The binder covered a surface where strands of the target lie beside a helix, with loops from both ends of the chain along the rim. The target was a GIY-YIG nuclease family protein from Variovorax boronicumulans, possibly just one domain of it, and the binder was a 112-residue nanobody, numbered sequentially along its chain. All structures and binding outcomes here came from computation, and none was measured.

Target sequence: MPRTQPDPQPAPIPAPYWLYLLECEGGVYYAGIALDVEQRFFQHVFGLGAKFTRARPPLRVLAARVYPDKGAALRAELKVKALPRIRKLAFFEADT

Starting nanobody: EVQLVESGGGLVQAGGSLRLSCVASGITSSLPAFAWYRQPPGNERDWVATIQGSNPLYADSVKGRFTVSRDNAKNTLYLQMNSLEPEDTATYYCWDVLNLIWGQGTLVTVSS

Modelled complex:
């Protein structure tokens, strides 16, 4: 189906998405993405974030990595979630 | 205790250049998660640039004019700002995303 002219739609302003890794109670890790890591971290602290972090509250941000858009961050999140715990932190230190 | 101190702000005419510095103390190895933000008068903070490893990323409004870099030996993050425009007027902040720490900011004023 051919698309009509895209000009009437405002272009999304590109904004970086952060992929982040939390250390949570019990020494477990939680990975997520956000536009604003500080805001998202405190959402997790106040029990407004995710089921996992309500059960195991976050202690600190261990690592973060910036991506040019949400799609890139989502793809990276899937990769880091699939890694064993002992390899998750190293994901954030790799050059890609 | 982590502290970030920005410097290098000031008054500059449009078309001019400034280099901002952000010196970090108490940080071990968290520099890859550093970012520059700015807050124009009466507005919210906006993301400007980040450097991760050797890969910089910039907001569209500054791409081609600003360059972010760092000196790991000095624990310092830099923002080189060229071809400044009045719309670049803002308080510039350095942010350490891992420690959730902001610097106190350095004011940049670009006059016509």

In the starting model, the binder's CDR2 lay along target residues Ala64 to Pro68. Its CDR3 reached from the target's Trp18, Ala63 and Ala64 to the helix carrying Val37, Glu38 and Phe41. From the binder's framework, Trp47 rested on target Pro16, and Trp102 hydrogen-bonded to target Glu38. Each design added mutations to the best design so far.

L57D+L100S was expected to weaken the complex severely. The binder's Leu57 in CDR2 had rested on target Val66, Tyr67 and Pro68, and its Leu100 in CDR3 on target Glu38, Phe41 and Phe42. The variant could not be placed reliably. Small polar groups probably suited these largely greasy patches poorly, though the two mutations could not be judged separately.

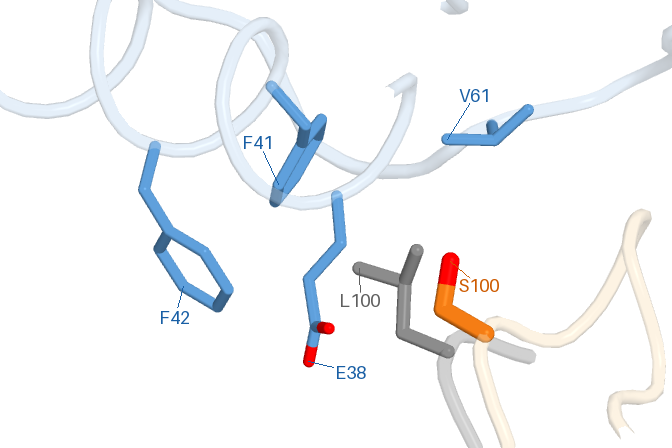
L100S laid onto the earlier pose near target Glu38, Phe41, Phe42 and Val61, with the old side chain gray, the new one orange and target residues blue. In every panel, a dashed line is a polar contact in that particular model; the text goes by what most predictions agree on, which may be fewer bonds.

For L98F, the predicted consequence was a loss in complex formation. The binder's Leu98 in CDR3 had lain against the target strand at Ala63 and Ala64, and phenylalanine left the binding geometry uncertain. Both side chains are hydrophobic, so the size or shape of the ring was the likelier problem.

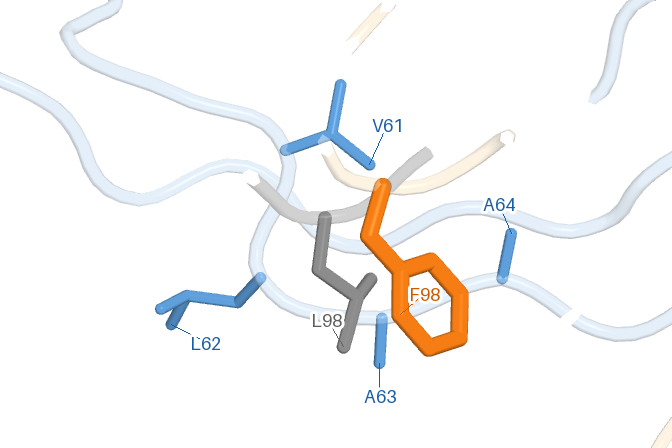
L98F beside target Val61, Leu62, Ala63 and Ala64.

The Q52Y variant was predicted to bind far more weakly than the best design so far. The binder's Gln52 in CDR2 had hydrogen-bonded to the backbone of target Ala64 while leaning on Arg65. No dependable pose emerged with tyrosine, whose rigid ring presumably could not reproduce the reach of a flexible amide.

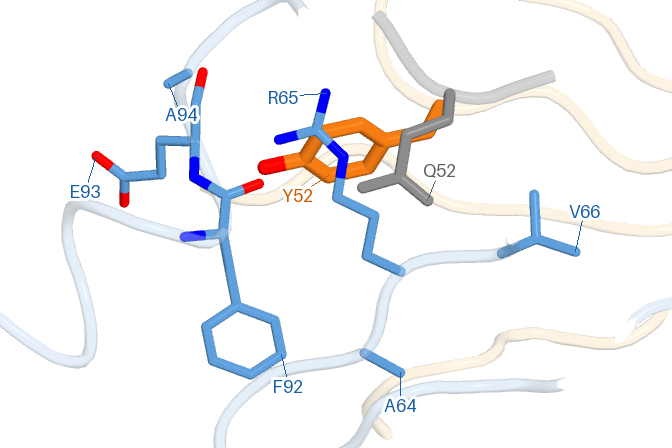
Q52Y laid onto the earlier pose near target Ala64, Arg65 and Val66.

With Q52L+G53S, computed affinity fell sharply, and the placement was again unreliable. Leucine is close to glutamine in size, but its side chain cannot hydrogen-bond to target Ala64. The binder's Gly53 had made no lasting contact, though replacing a glycine can strain a loop, so either mutation might have contributed.

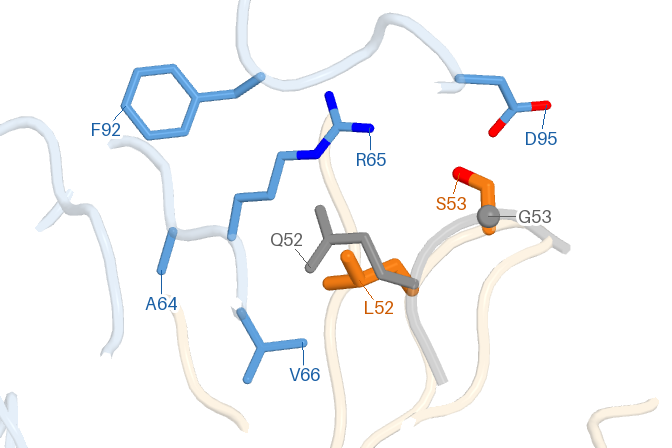
Q52L+G53S laid onto the earlier pose near target Ala64, Arg65, Val66 and Asp95.

When N55Q+L57F was modelled, the best design so far remained the better binder. In CDR2, Asn55 had only grazed the target's terminal Thr96, while Leu57 covered target Val66 to Pro68. Phenylalanine kept that position hydrophobic, yet no trustworthy pose resulted, and the contacts did not explain why.

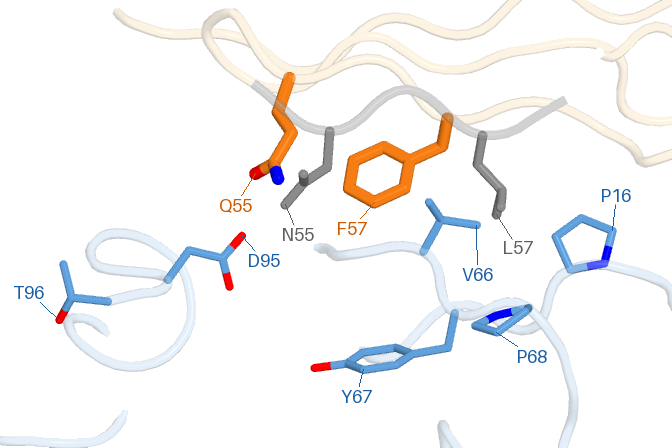
N55Q+L57F with target Pro16, Val66, Tyr67, Pro68, Asp95 and Thr96.

L57T gave a nanobody predicted to hold the target more loosely, with no settled orientation. This mutation tested binder position 57 alone. Threonine is shorter and more polar than leucine, and probably covered less of the target's Val66, Tyr67 and Pro68.

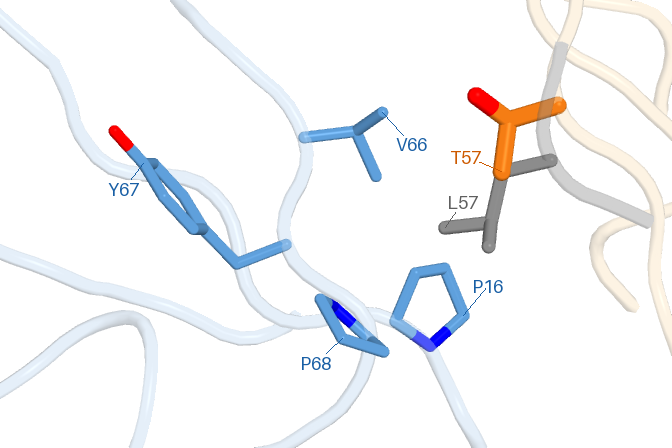
L57T beside target Pro16, Val66, Tyr67 and Pro68.

P56I+L57Y was expected to strengthen the complex, and it became the best design so far. The binder's Tyr57 kept target Val66 and Pro68 and exchanged Tyr67 for Pro16, plausibly because aromatic rings stack well on prolines. Ile56, like the proline before it, had no consistent contact, but may have altered the loop. Since phenylalanine at 57 had fared worse with a different partner mutation, the ring alone could not be credited.

Elsewhere, target Trp18 traded the binder's Ala35 and Trp95 for Ala33. The binder's Leu31 and Trp47 picked up target Asp95 and Pro14, respectively, and its Thr50 let go of target Val66.

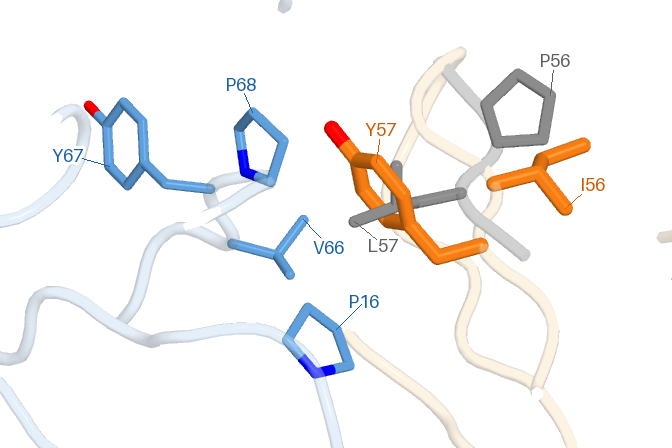
P56I+L57Y with target Pro16, Val66, Tyr67 and Pro68.

For T50F+G53Y, the computed effect on complex formation was a large loss. In CDR2, Thr50 had sat against target Trp18, and Gly53 had just brushed target Asp95. The variant had no credible pose, perhaps because the added rings crowded places where small residues had fitted.

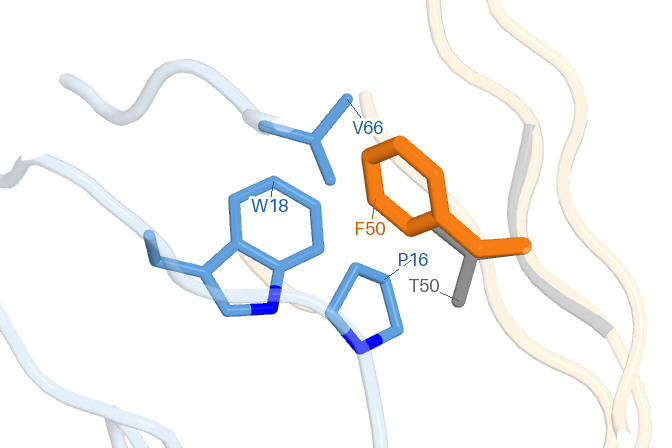
T50F laid onto the earlier pose near target Pro16, Trp18 and Val66.

The L31F+Y57S variant was predicted to bind more weakly than the best design so far. Phe31 in the binder's CDR1 touched target Asp95 just as leucine had, but Ser57 kept none of the tyrosine's contacts with target Pro16, Val66 and Pro68. That uncovered patch was the likelier cause.

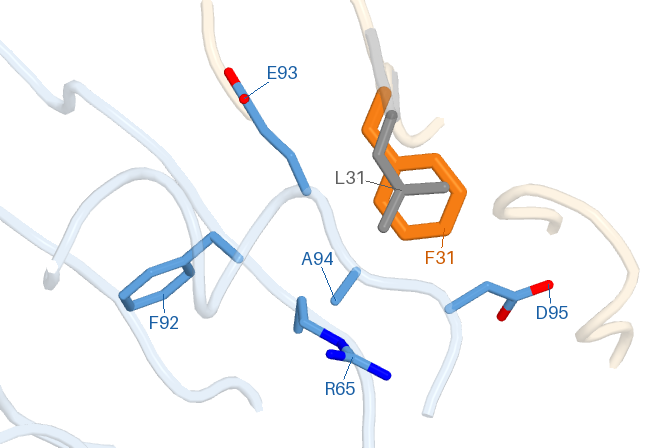
L31F near target Arg65, Phe92, Glu93, Ala94 and Asp95.

With S54Y, modelled affinity decreased. The binder's Ser54 in CDR2 had hydrogen-bonded to target Asp95, including through backbone, whereas tyrosine only skimmed target Thr96. The binder's Leu31 also lost Asp95, although Gln52 gained target Val66. A short hydroxyl side chain apparently suited the acidic tail better than one carried far out on a ring.

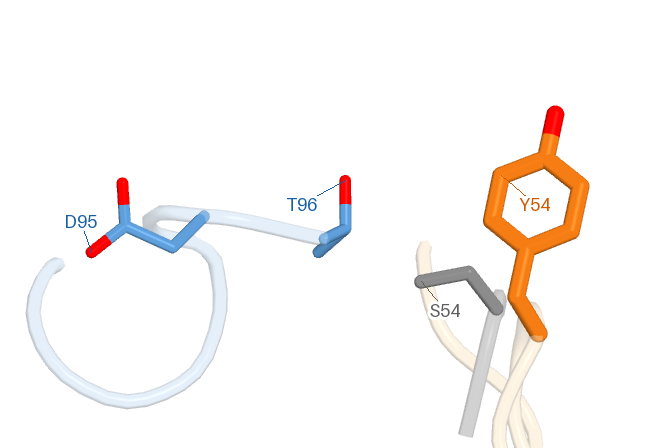
S54Y beside target Asp95 and Thr96.

Once A33L+L98M was introduced, the best design so far was still the better predicted binder. Leu33 in CDR1 kept alanine's contact with target Trp18 and added Ala64 and Val66, while Met98 kept target Ala63 but lost Ala64. The binder's Thr50 moved from target Trp18 to Val66, Gln52 lost a hydrogen bond to that valine's backbone, and Tyr57 lost target Pro16. The extra bulk at 33 may have displaced its neighbors, though it was not tested alone.

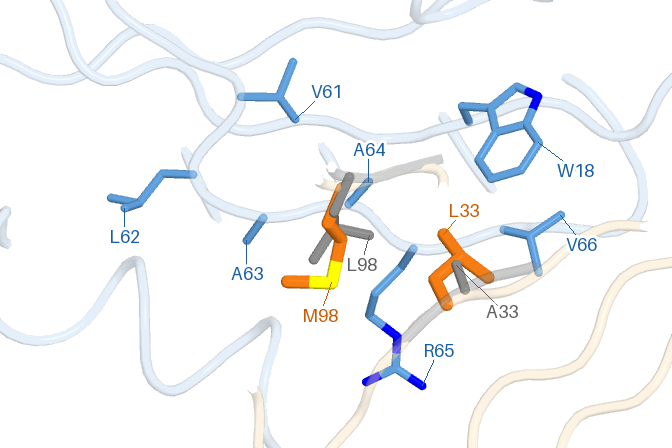
A33L+L98M with target Trp18, Ala63, Ala64 and Val66.

T50W produced a nanobody computed to bind much more loosely. The binder's Thr50 had fitted against target Trp18, and tryptophan left no believable docking arrangement. Together with the earlier design containing T50F, this suggested too little room there for an aromatic ring.

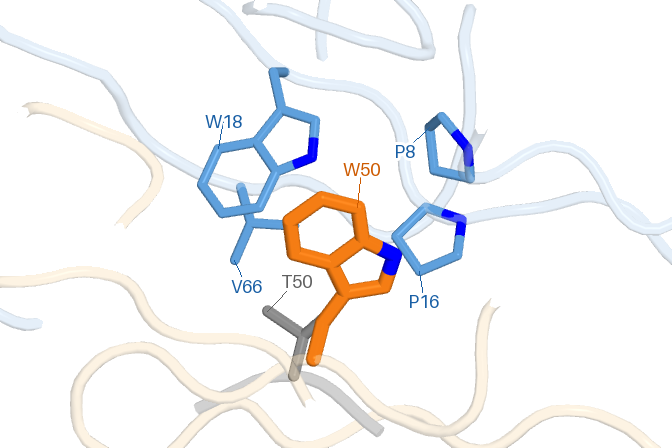
T50W near target Pro8, Pro16, Trp18 and Val66.

W95F was expected to strengthen the complex greatly, and it was carried forward. The binder's Trp95 in CDR3 had by then been resting on target Glu38, and phenylalanine did the same. The binder's Trp102 gained packing against that glutamate, while its Trp47 lost target Pro14 and its Leu98 lost target Ala63. The smaller ring may have let the helix settle closer, but these modest shifts did not explain so large a gain.

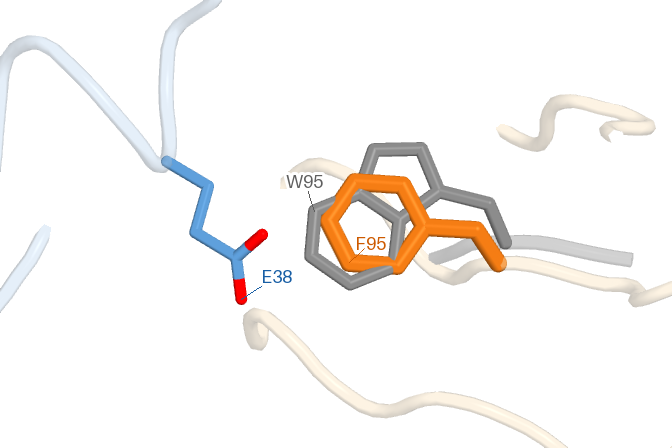
W95F beside target Glu38.

For Y57S+L100F, the predicted result was a large loss in complex formation. The binder's Phe100 kept leucine's contacts with target Glu38, Phe41 and Val61 and added Val37 and Phe42, but Ser57 gave up the tyrosine's patch and only grazed target Pro16. The nanobody shifted, bringing Leu98 onto target Ala63 and Ala64 and costing Trp102 both its hydrogen bond and its packing with target Glu38. The broader contact at 100 evidently did not make up for these losses.

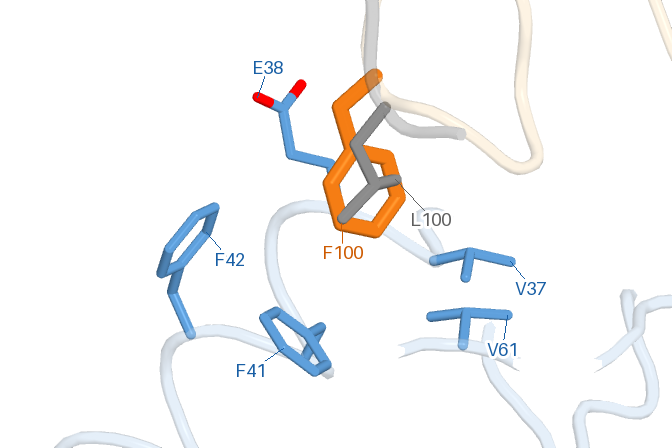
L100F with target Val37, Glu38, Phe41, Phe42 and Val61.

The L31R+L98I variant was predicted to bind more strongly than the best design so far and took its place. The binder's Leu31 had touched target Arg65 and Asp95. Arg31 instead lay against target Glu93, an opposite charge, while also coming close to the like-charged Arg65. Ile98 settled on target Ala63 and Ala64, where leucine had by then only brushed Val61 and Ala64. The binder's Asn55 gained target Val66, while Gln52 and Trp102 lost their packing on target Arg65 and Glu38, respectively. The closer fit at 98 was a plausible source of the gain, but neither mutation was isolated.

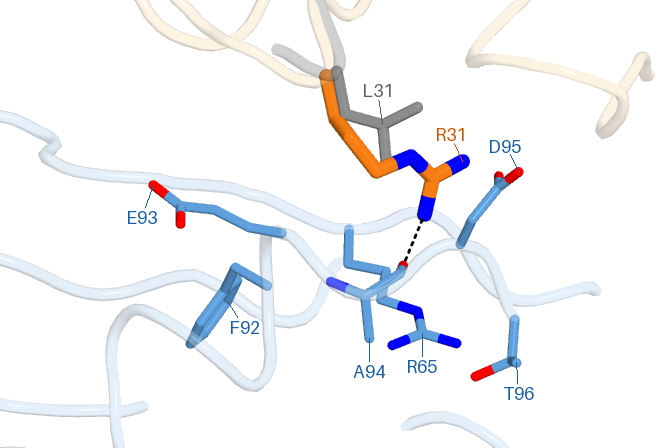
L31R near target Arg65, Glu93 and Asp95.

With A33N+L100I, predicted affinity dropped steeply. The binder's Asn33 exchanged alanine's contact with target Trp18 for a hydrogen bond to the Ala64 backbone. Ile100 kept target Glu38 and Val61 but lost leucine's reach to Val37 and Phe41. The pose moved, Gln52 lost its own bond to Ala64 while regaining target Arg65, Asn55 left target Val66, and Arg31 drew away from Arg65. The new hydrogen bond thus seemed merely to replace an old one, while hydrophobic contact was lost.

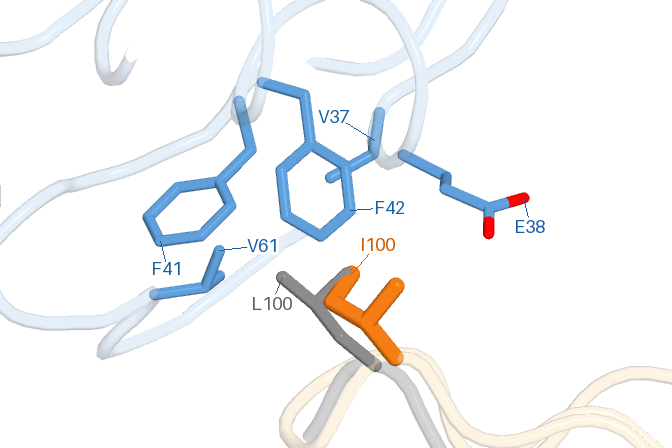
L100I with target Val37, Glu38, Phe41, Phe42 and Val61.

The best design overall carried L31R+P56I+L57Y+W95F+L98I. Its interface was modelled with confidence, and it was predicted to bind far better than the starting nanobody.

Final nanobody: EVQLVESGGGLVQAGGSLRLSCVASGITSSRPAFAWYRQPPGNERDWVATIQGSNIYYADSVKGRFTVSRDNAKNTLYLQMNSLEPEDTATYYCFDVINLIWGQGTLVTVSS

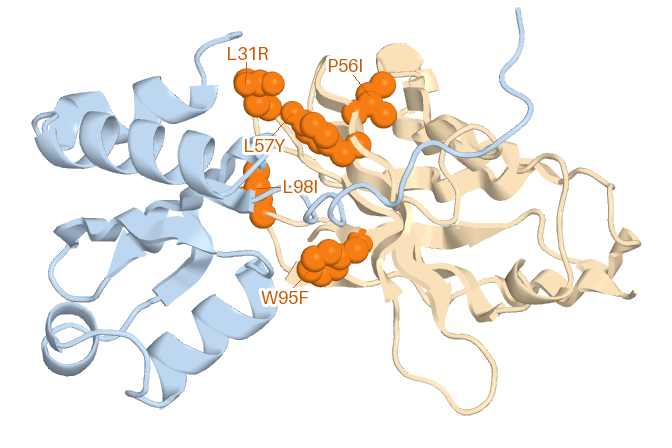
The whole final complex, with the target pale blue, the binder pale orange and side chains that differ from the start as orange spheres.

Overall, the predictions favored closely fitted hydrophobic side chains supported by polar anchors. On the target's helix, they preferred phenylalanine over tryptophan at binder position 95, against Glu38, with the binder's Trp102 hydrogen-bonding to the same glutamate. Leucine at binder position 100 covered target Val37, Phe41 and Val61, although its alternatives were only tested in pairs. Around target Trp18, the favored binder residues stayed compact: Ala33, Thr50 and Val97.

Along the target's strands, the models favored an aliphatic residue at binder position 98 over Ala63 and Ala64, and the amide of the binder's Gln52 bonded to the Ala64 and Val66 backbone. The target's Pro16, Val66 and Pro68 were best served by tyrosine at binder position 57, introduced together with Ile56. Near the target's acidic tail, serine was preferred to tyrosine at binder position 54, and arginine was accommodated at 31.

The predictions argued against aromatic rings at binder positions 50, 52, 54 and 98, against small polar residues at 57, and against adding contacts in one place at the cost of the hydrogen bonds made by the binder's Gln52 and Trp102.